The binder covers a long, mostly helical face of a bacterial flagellar basal body rod protein N-terminal domain-containing protein. Exposed leucines, methionines and phenylalanines run along this surface, interspersed with polar and charged side chains.

Target sequence: MSSMLLSSLKAHEIMQDNASSNIANMNTPGYRALRTSFTLSLDGSVDVTTIRSDDPAPLEMEGTVQSSVDPAREFVDMIRARSGFEAVLNAISTREKMLDSLMDVLDRE

Starting design, a 74-residue minibinder with two helices: MKSKLVKKAERIPDRFEKLFEEDIEALKEQAKEPDPSPEDKELLAELAKLVKKDAAELRKKIAEFRKFKKKLNN

All structures and outcomes here are computed, and none has been measured in the laboratory. Substitutions always name binder positions, and each trial is built on, and compared with, the best design so far.

Problem: Binder F20 touches target Q16, binder L44 meets target M26 and P71, and binder F65 rests on target L89 and I92. What do F20M, L44T and F65P do together?

Solution: Predicted binding is greatly reduced, and the starting design stays. No reliable bound arrangement emerges. Proline probably disrupts the second helix, though the other substitutions may contribute.

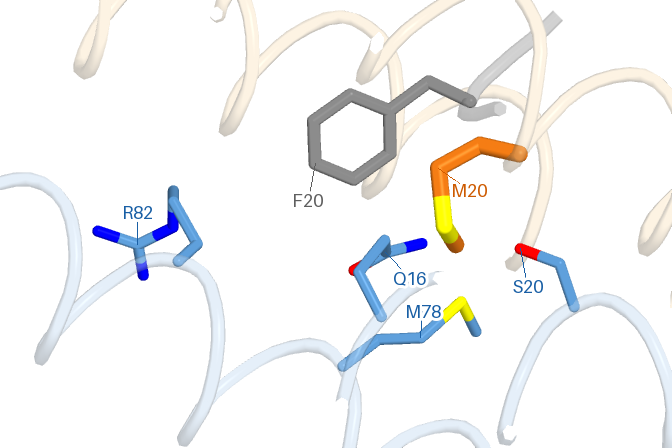
F20M is overlaid on the earlier pose near target Q16, S20, M78 and R82, with the old side chain gray, the new one orange and target residues blue. Here and below, any dashes link polar atoms that lie close in one sampled model; the text follows the consensus of the predictions, so the two can differ.

Problem: Binder D54, in the second helix, forms a salt bridge with target R82. How does D54Q fare?

Solution: It comes out ahead in the prediction and is kept. Glutamine hydrogen-bonds to target R82 and also reaches target F75. Its extra length seems to let it engage the aromatic ring while preserving a polar link to the arginine.

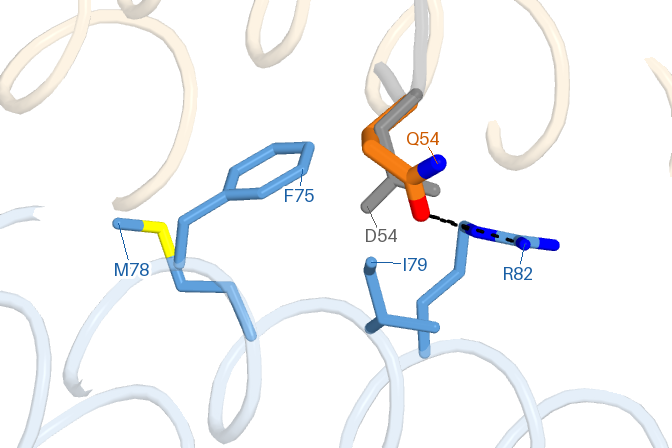
D54Q is shown with target F75, M78, I79 and R82.

Problem: In the first helix, binder R15 makes salt bridges with target E13 and D17. What follows from R15K?

Solution: Predicted binding is essentially unchanged, so arginine stays. Lysine still touches target E13 and pairs with D17, suggesting that either positive side chain suits this acidic patch.

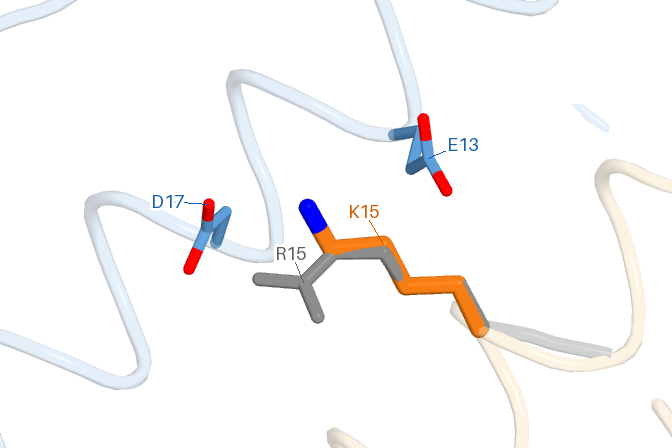
R15K is shown beside target E13 and D17.

Problem: Binder F16 sits among target E13, Q16, A81, R82 and F85. Farther along the first helix, Q30 touches target M26 and hydrogen-bonds to target N27. What happens with F16L and Q30S?

Solution: The pair falls far behind in the prediction and is dropped. The binder cannot be placed with confidence. Losing the well-surrounded ring is a plausible cause, but this trial cannot separate the substitutions.

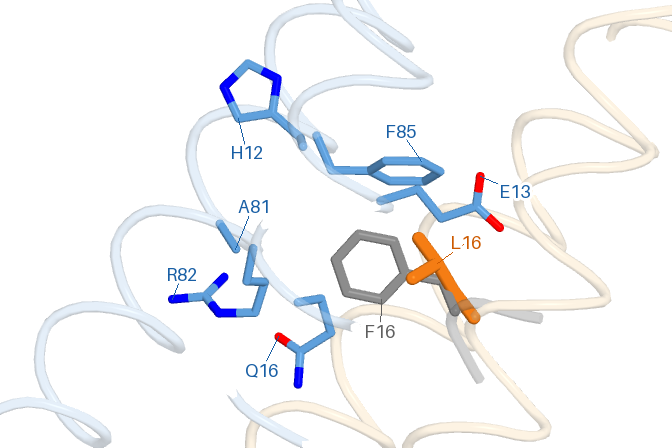
F16L is shown among target H12, E13, Q16, A81, R82 and F85.

Problem: What does F16L do alone, at that same site between the target's helices?

Solution: By the model, the design is much less likely to bind, and F16 stays. Again no dependable complex forms, so F16L is enough to cause the damage. Leucine is hydrophobic too, but probably cannot fill the space that the broad ring occupies.

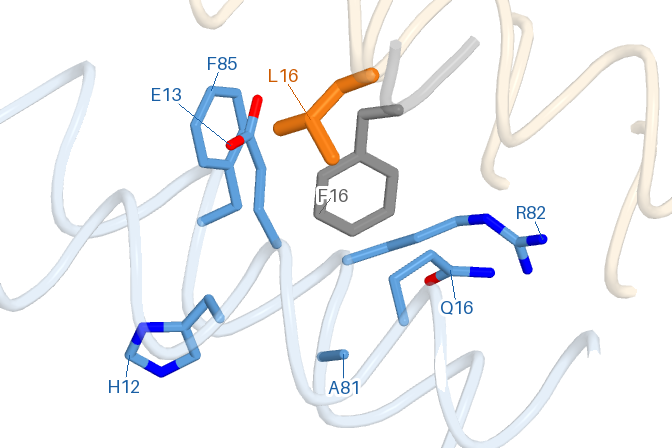
The single substitution F16L appears with target H12, E13, Q16, A81, R82 and F85.

Problem: Binder L47 lies against target P71 and F75, while binder Q54 spans target F75 and R82. How do L47F and Q54V fare?

Solution: Predicted binding drops sharply, and neither is kept. There is no trustworthy pose to inspect. Valine cannot make glutamine's side-chain hydrogen bond, and phenylalanine may crowd the leucine's site, so either could be responsible.

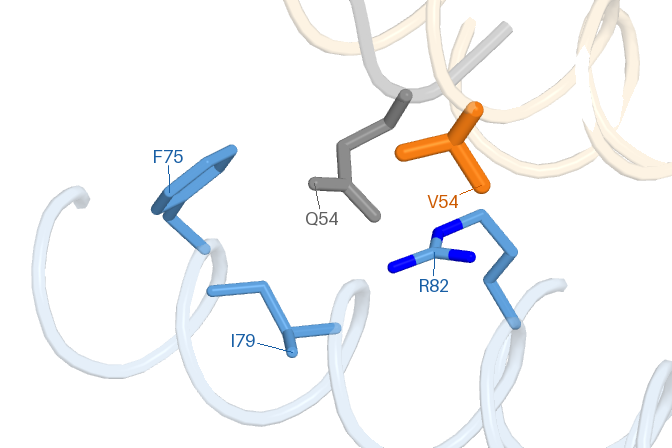
Q54V is overlaid on the earlier pose near target F75, I79 and R82.

Problem: What if the binder leucine facing target P71 and F75 changes alone, through L47D?

Solution: This design comes out far behind in the prediction, so L47 remains. The binder's placement becomes uncertain. A likely reason is the cost of stripping water from a charged aspartate to set it against nonpolar rings.

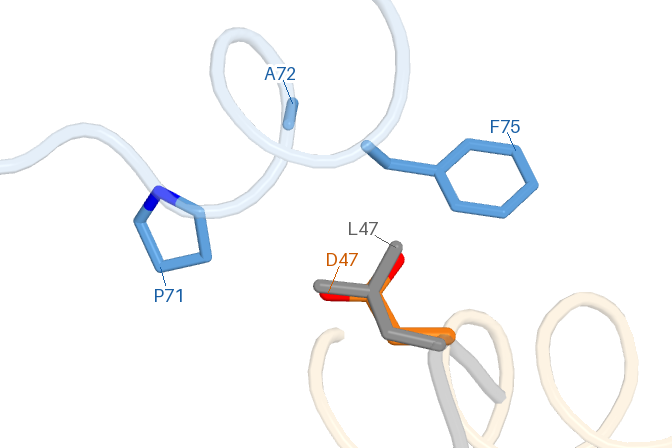
L47D is overlaid on the earlier pose near target P71, A72 and F75.

Problem: In the binder's second helix, I62 has no lasting contact with the target, and F65 touches target L89 and I92. What do I62S and F65W bring?

Solution: Predicted binding is reduced, and both are discarded. Tryptophan keeps the same partners, but contacts shift elsewhere: binder F16 gains target H12, for example, while binder L58 loses target F85. The larger ring may nudge the helices, or serine may weaken the binder's internal packing.

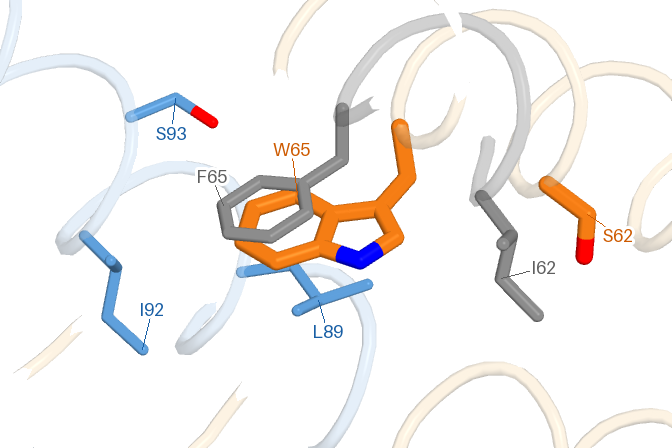
F65W and I62S are shown with target L89, I92 and S93.

Problem: Binder R15 pairs with target E13 and D17, and binder Q54 hydrogen-bonds to target R82 beside F75. What is the effect of R15L with Q54L?

Solution: The variant is far less likely to bind, by the model, and is set aside. No convincing complex emerges. Leucine side chains offer neither salt bridges nor hydrogen bonds, which could matter at either site.

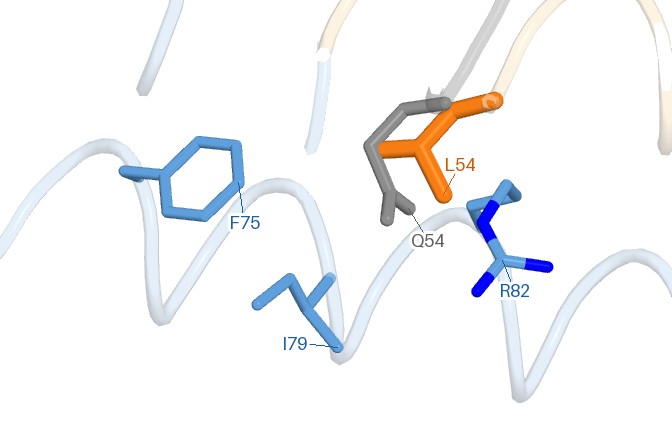
Q54L is overlaid on the earlier pose near target F75, I79 and R82.

Problem: Binder P13 lies within the first helix, against target F85. How does P13S fare?

Solution: Predicted binding is greatly improved, and S13 joins the best design so far. Serine still touches target F85. Farther along, binder A26 reaches target A24 and binder Q30 hydrogen-bonds to the backbone of target I23, although binder R15 loses its bridge to target D17. Proline lacks the backbone hydrogen a regular helix needs, so replacing it probably lets the helix settle along the target.

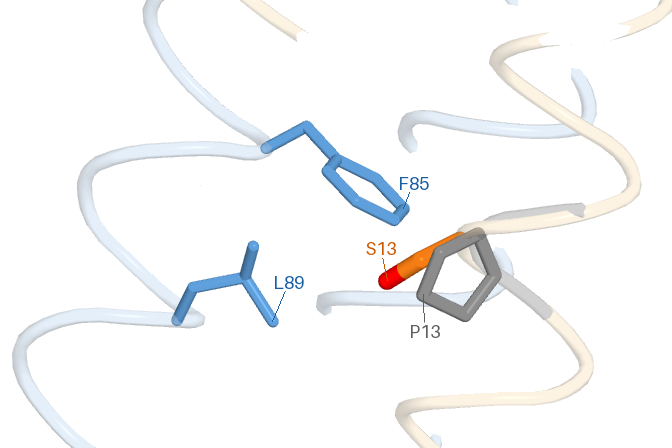
P13S is shown with target F85 and L89.

Problem: Binder I12 touches target L9, K10, E13 and F85, binder F16 fills its site beside target A81 and F85, and binder L44 meets target M26. What comes of I12V, F16S and L44W?

Solution: They land far behind in the prediction, and none is kept. Valine and tryptophan retain their predecessors' partners, whereas binder S16 touches only target F85. The emptied aromatic site is the likeliest cause, in line with F16L.

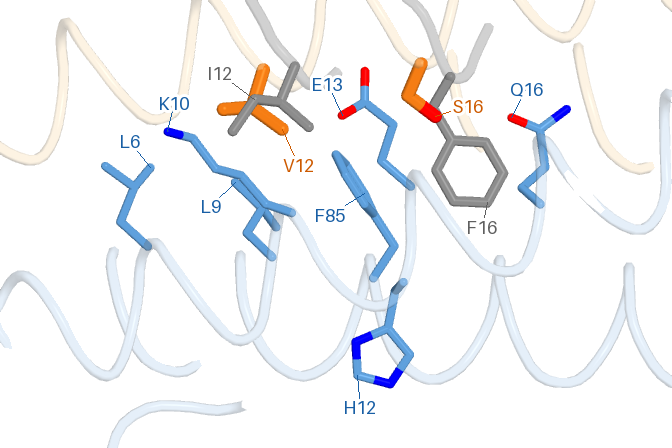
I12V and F16S are shown with target residues including L9, K10, E13, Q16 and F85.

Problem: Binder Q30 touches target M26 and hydrogen-bonds to target N27 and the I23 backbone. Binder L58 rests on target R82 and F85. What do Q30S and L58F do?

Solution: The model finds this design more likely to bind, and both carry forward. Serine keeps target M26 and N27 but gives up the backbone bond. Phenylalanine adds target E86, and binder L44, L47 and V51 gain contacts with target P71, F75 and M78, respectively. The larger ring may seat the second helix better, though neither substitution can be credited alone.

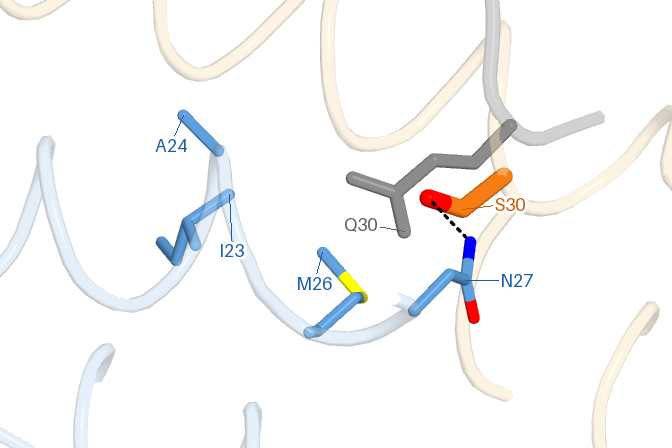
Q30S is shown with target I23, A24, M26 and N27.

Problem: Binder L27 nestles against target I23 and M26, and binder L50 against target F75. What happens with L27K and L50V?

Solution: Predicted binding is much reduced, so both leucines stay. The model finds no secure placement. Lysine brings charge to a nonpolar patch, while valine is shorter and less suited to helices, and either may do harm.

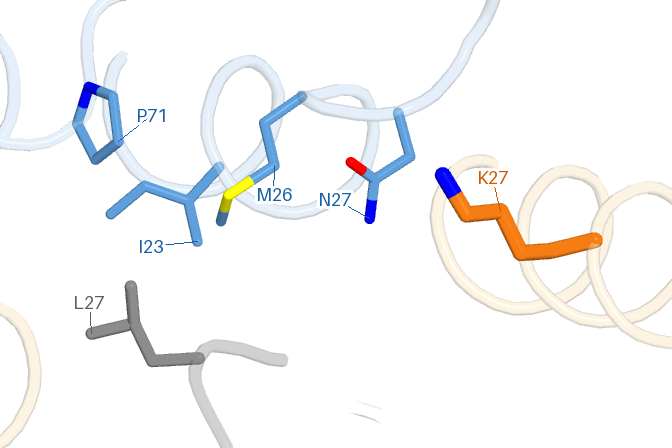
L27K is overlaid on the earlier pose near target I23, M26, N27 and P71.

Problem: Binder A45, in the second helix, makes no consistent contact with the target. What does A45K do?

Solution: The prediction stays about level, and alanine is retained. Lysine also finds no steady partner on the target, which probably explains the lack of effect.

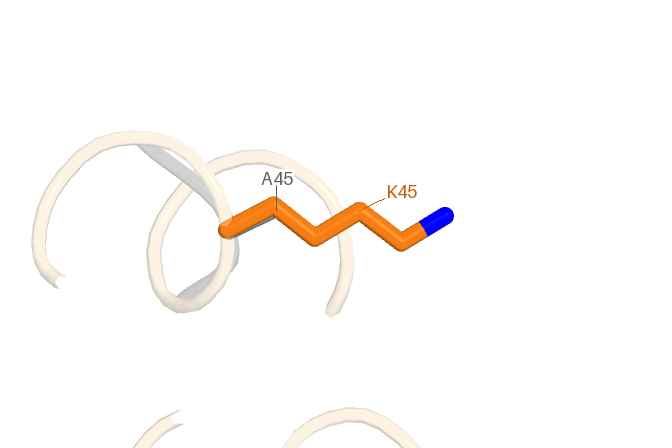
A45K is shown with no target residue close enough to draw.

Problem: Binder S3, in the opening loop, hydrogen-bonds to target E96, and binder E57 only grazes target R82 and E86. How do S3G and E57D fare?

Solution: Predicted binding is about the same, and neither is adopted. Glycine loses the hydrogen bond and just brushes target E96, while aspartate remains marginal. These contacts appear to contribute little here.

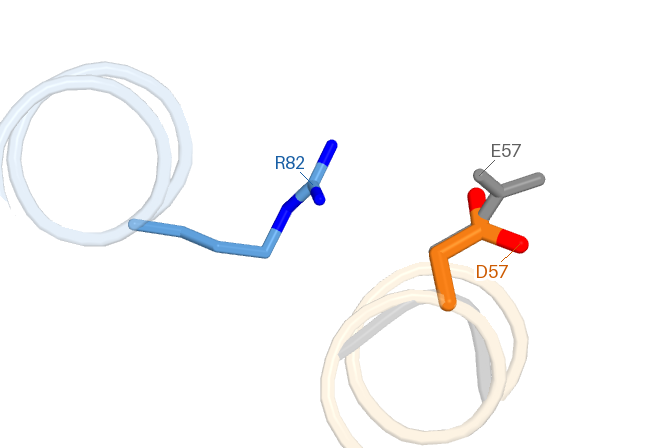
E57D is shown beside target R82.

Problem: Binder R15 now only skims target E13, while binder P36, in the connecting loop, and L72, near the chain's end, have no stable target partners. What follows from R15K, P36L and L72N?

Solution: The combination comes out ahead in the prediction, and all three are kept. Lysine forms salt bridges with target E13 and D17, while binder L36 and N72 remain off the interface. Binder A9 gains target L9, though binder K8 approaches the like-charged target K10. The restored bridges may help, but R15K alone makes little difference in the earlier trial, so the contacts do not settle the cause.

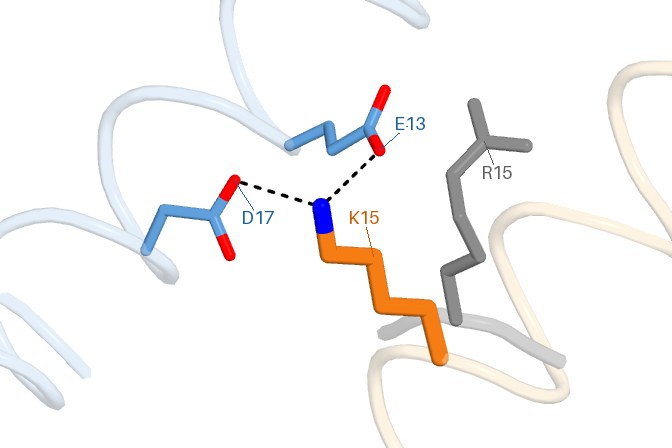
R15K appears with target E13 and D17.

Problem: Binder A9 touches target L9, binder Q54 engages target F75 and R82, and binder E57 now forms a salt bridge with that arginine. What do A9S, Q54Y and E57P do?

Solution: By the model, binding becomes far less likely, and all three are rejected. No well-defined complex results. Proline probably distorts the second helix as well as removing the bridge, and tyrosine may be too bulky for glutamine's site, but their effects are not separated.

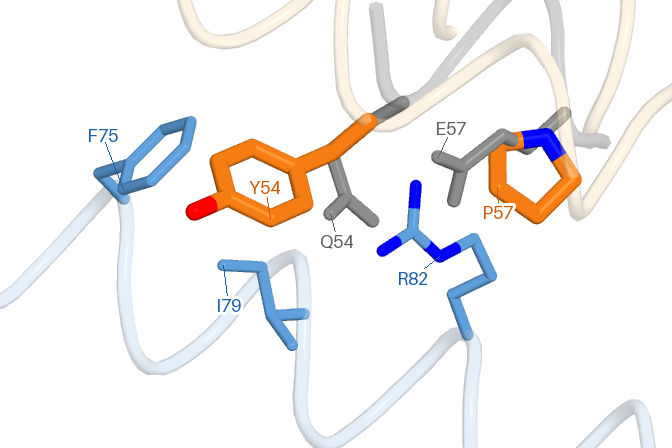
Q54Y and E57P are overlaid on the earlier pose near target F75, I79 and R82.

The best design overall carries P13S, R15K, Q30S, P36L, D54Q, L58F and L72N, and comes out far ahead of the start in the prediction.

Final sequence: MKSKLVKKAERISDKFEKLFEEDIEALKESAKEPDLSPEDKELLAELAKLVKKQAAEFRKKIAEFRKFKKKNNN

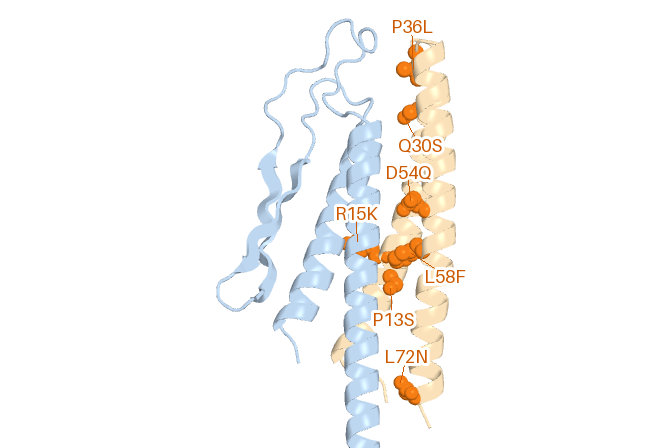
The whole final complex shows the target in pale blue and the binder in pale orange, with side chains that differ from the start as orange spheres.

Against this target, the predictions favor two regular helices with a well-fitted hydrophobic face. Phenylalanine at binder position 16 is the clearest anchor, beside target A81 and F85, and leucine suits position 47, against target P71 and F75. Binder I12, L27, L50, V51, F58 and F65 extend that face, though their individual contributions are less certain.

Among the binder's polar positions, the predictions favor glutamine at 54, reaching both target F75 and R82. The modelled interface also holds a positive side chain at 15 for target E13 and D17, aspartate at 23 for target Q16 and S20, and a hydrogen-bonding residue at 30 for target N27.

The predictions argue against shrinking binder F16, placing aspartate at 47, or keeping proline at 13, where serine does much better. On the weaker evidence of combined substitutions, they also discourage proline in the second helix, lysine at 27, and hydrophobic or aromatic replacements at 54.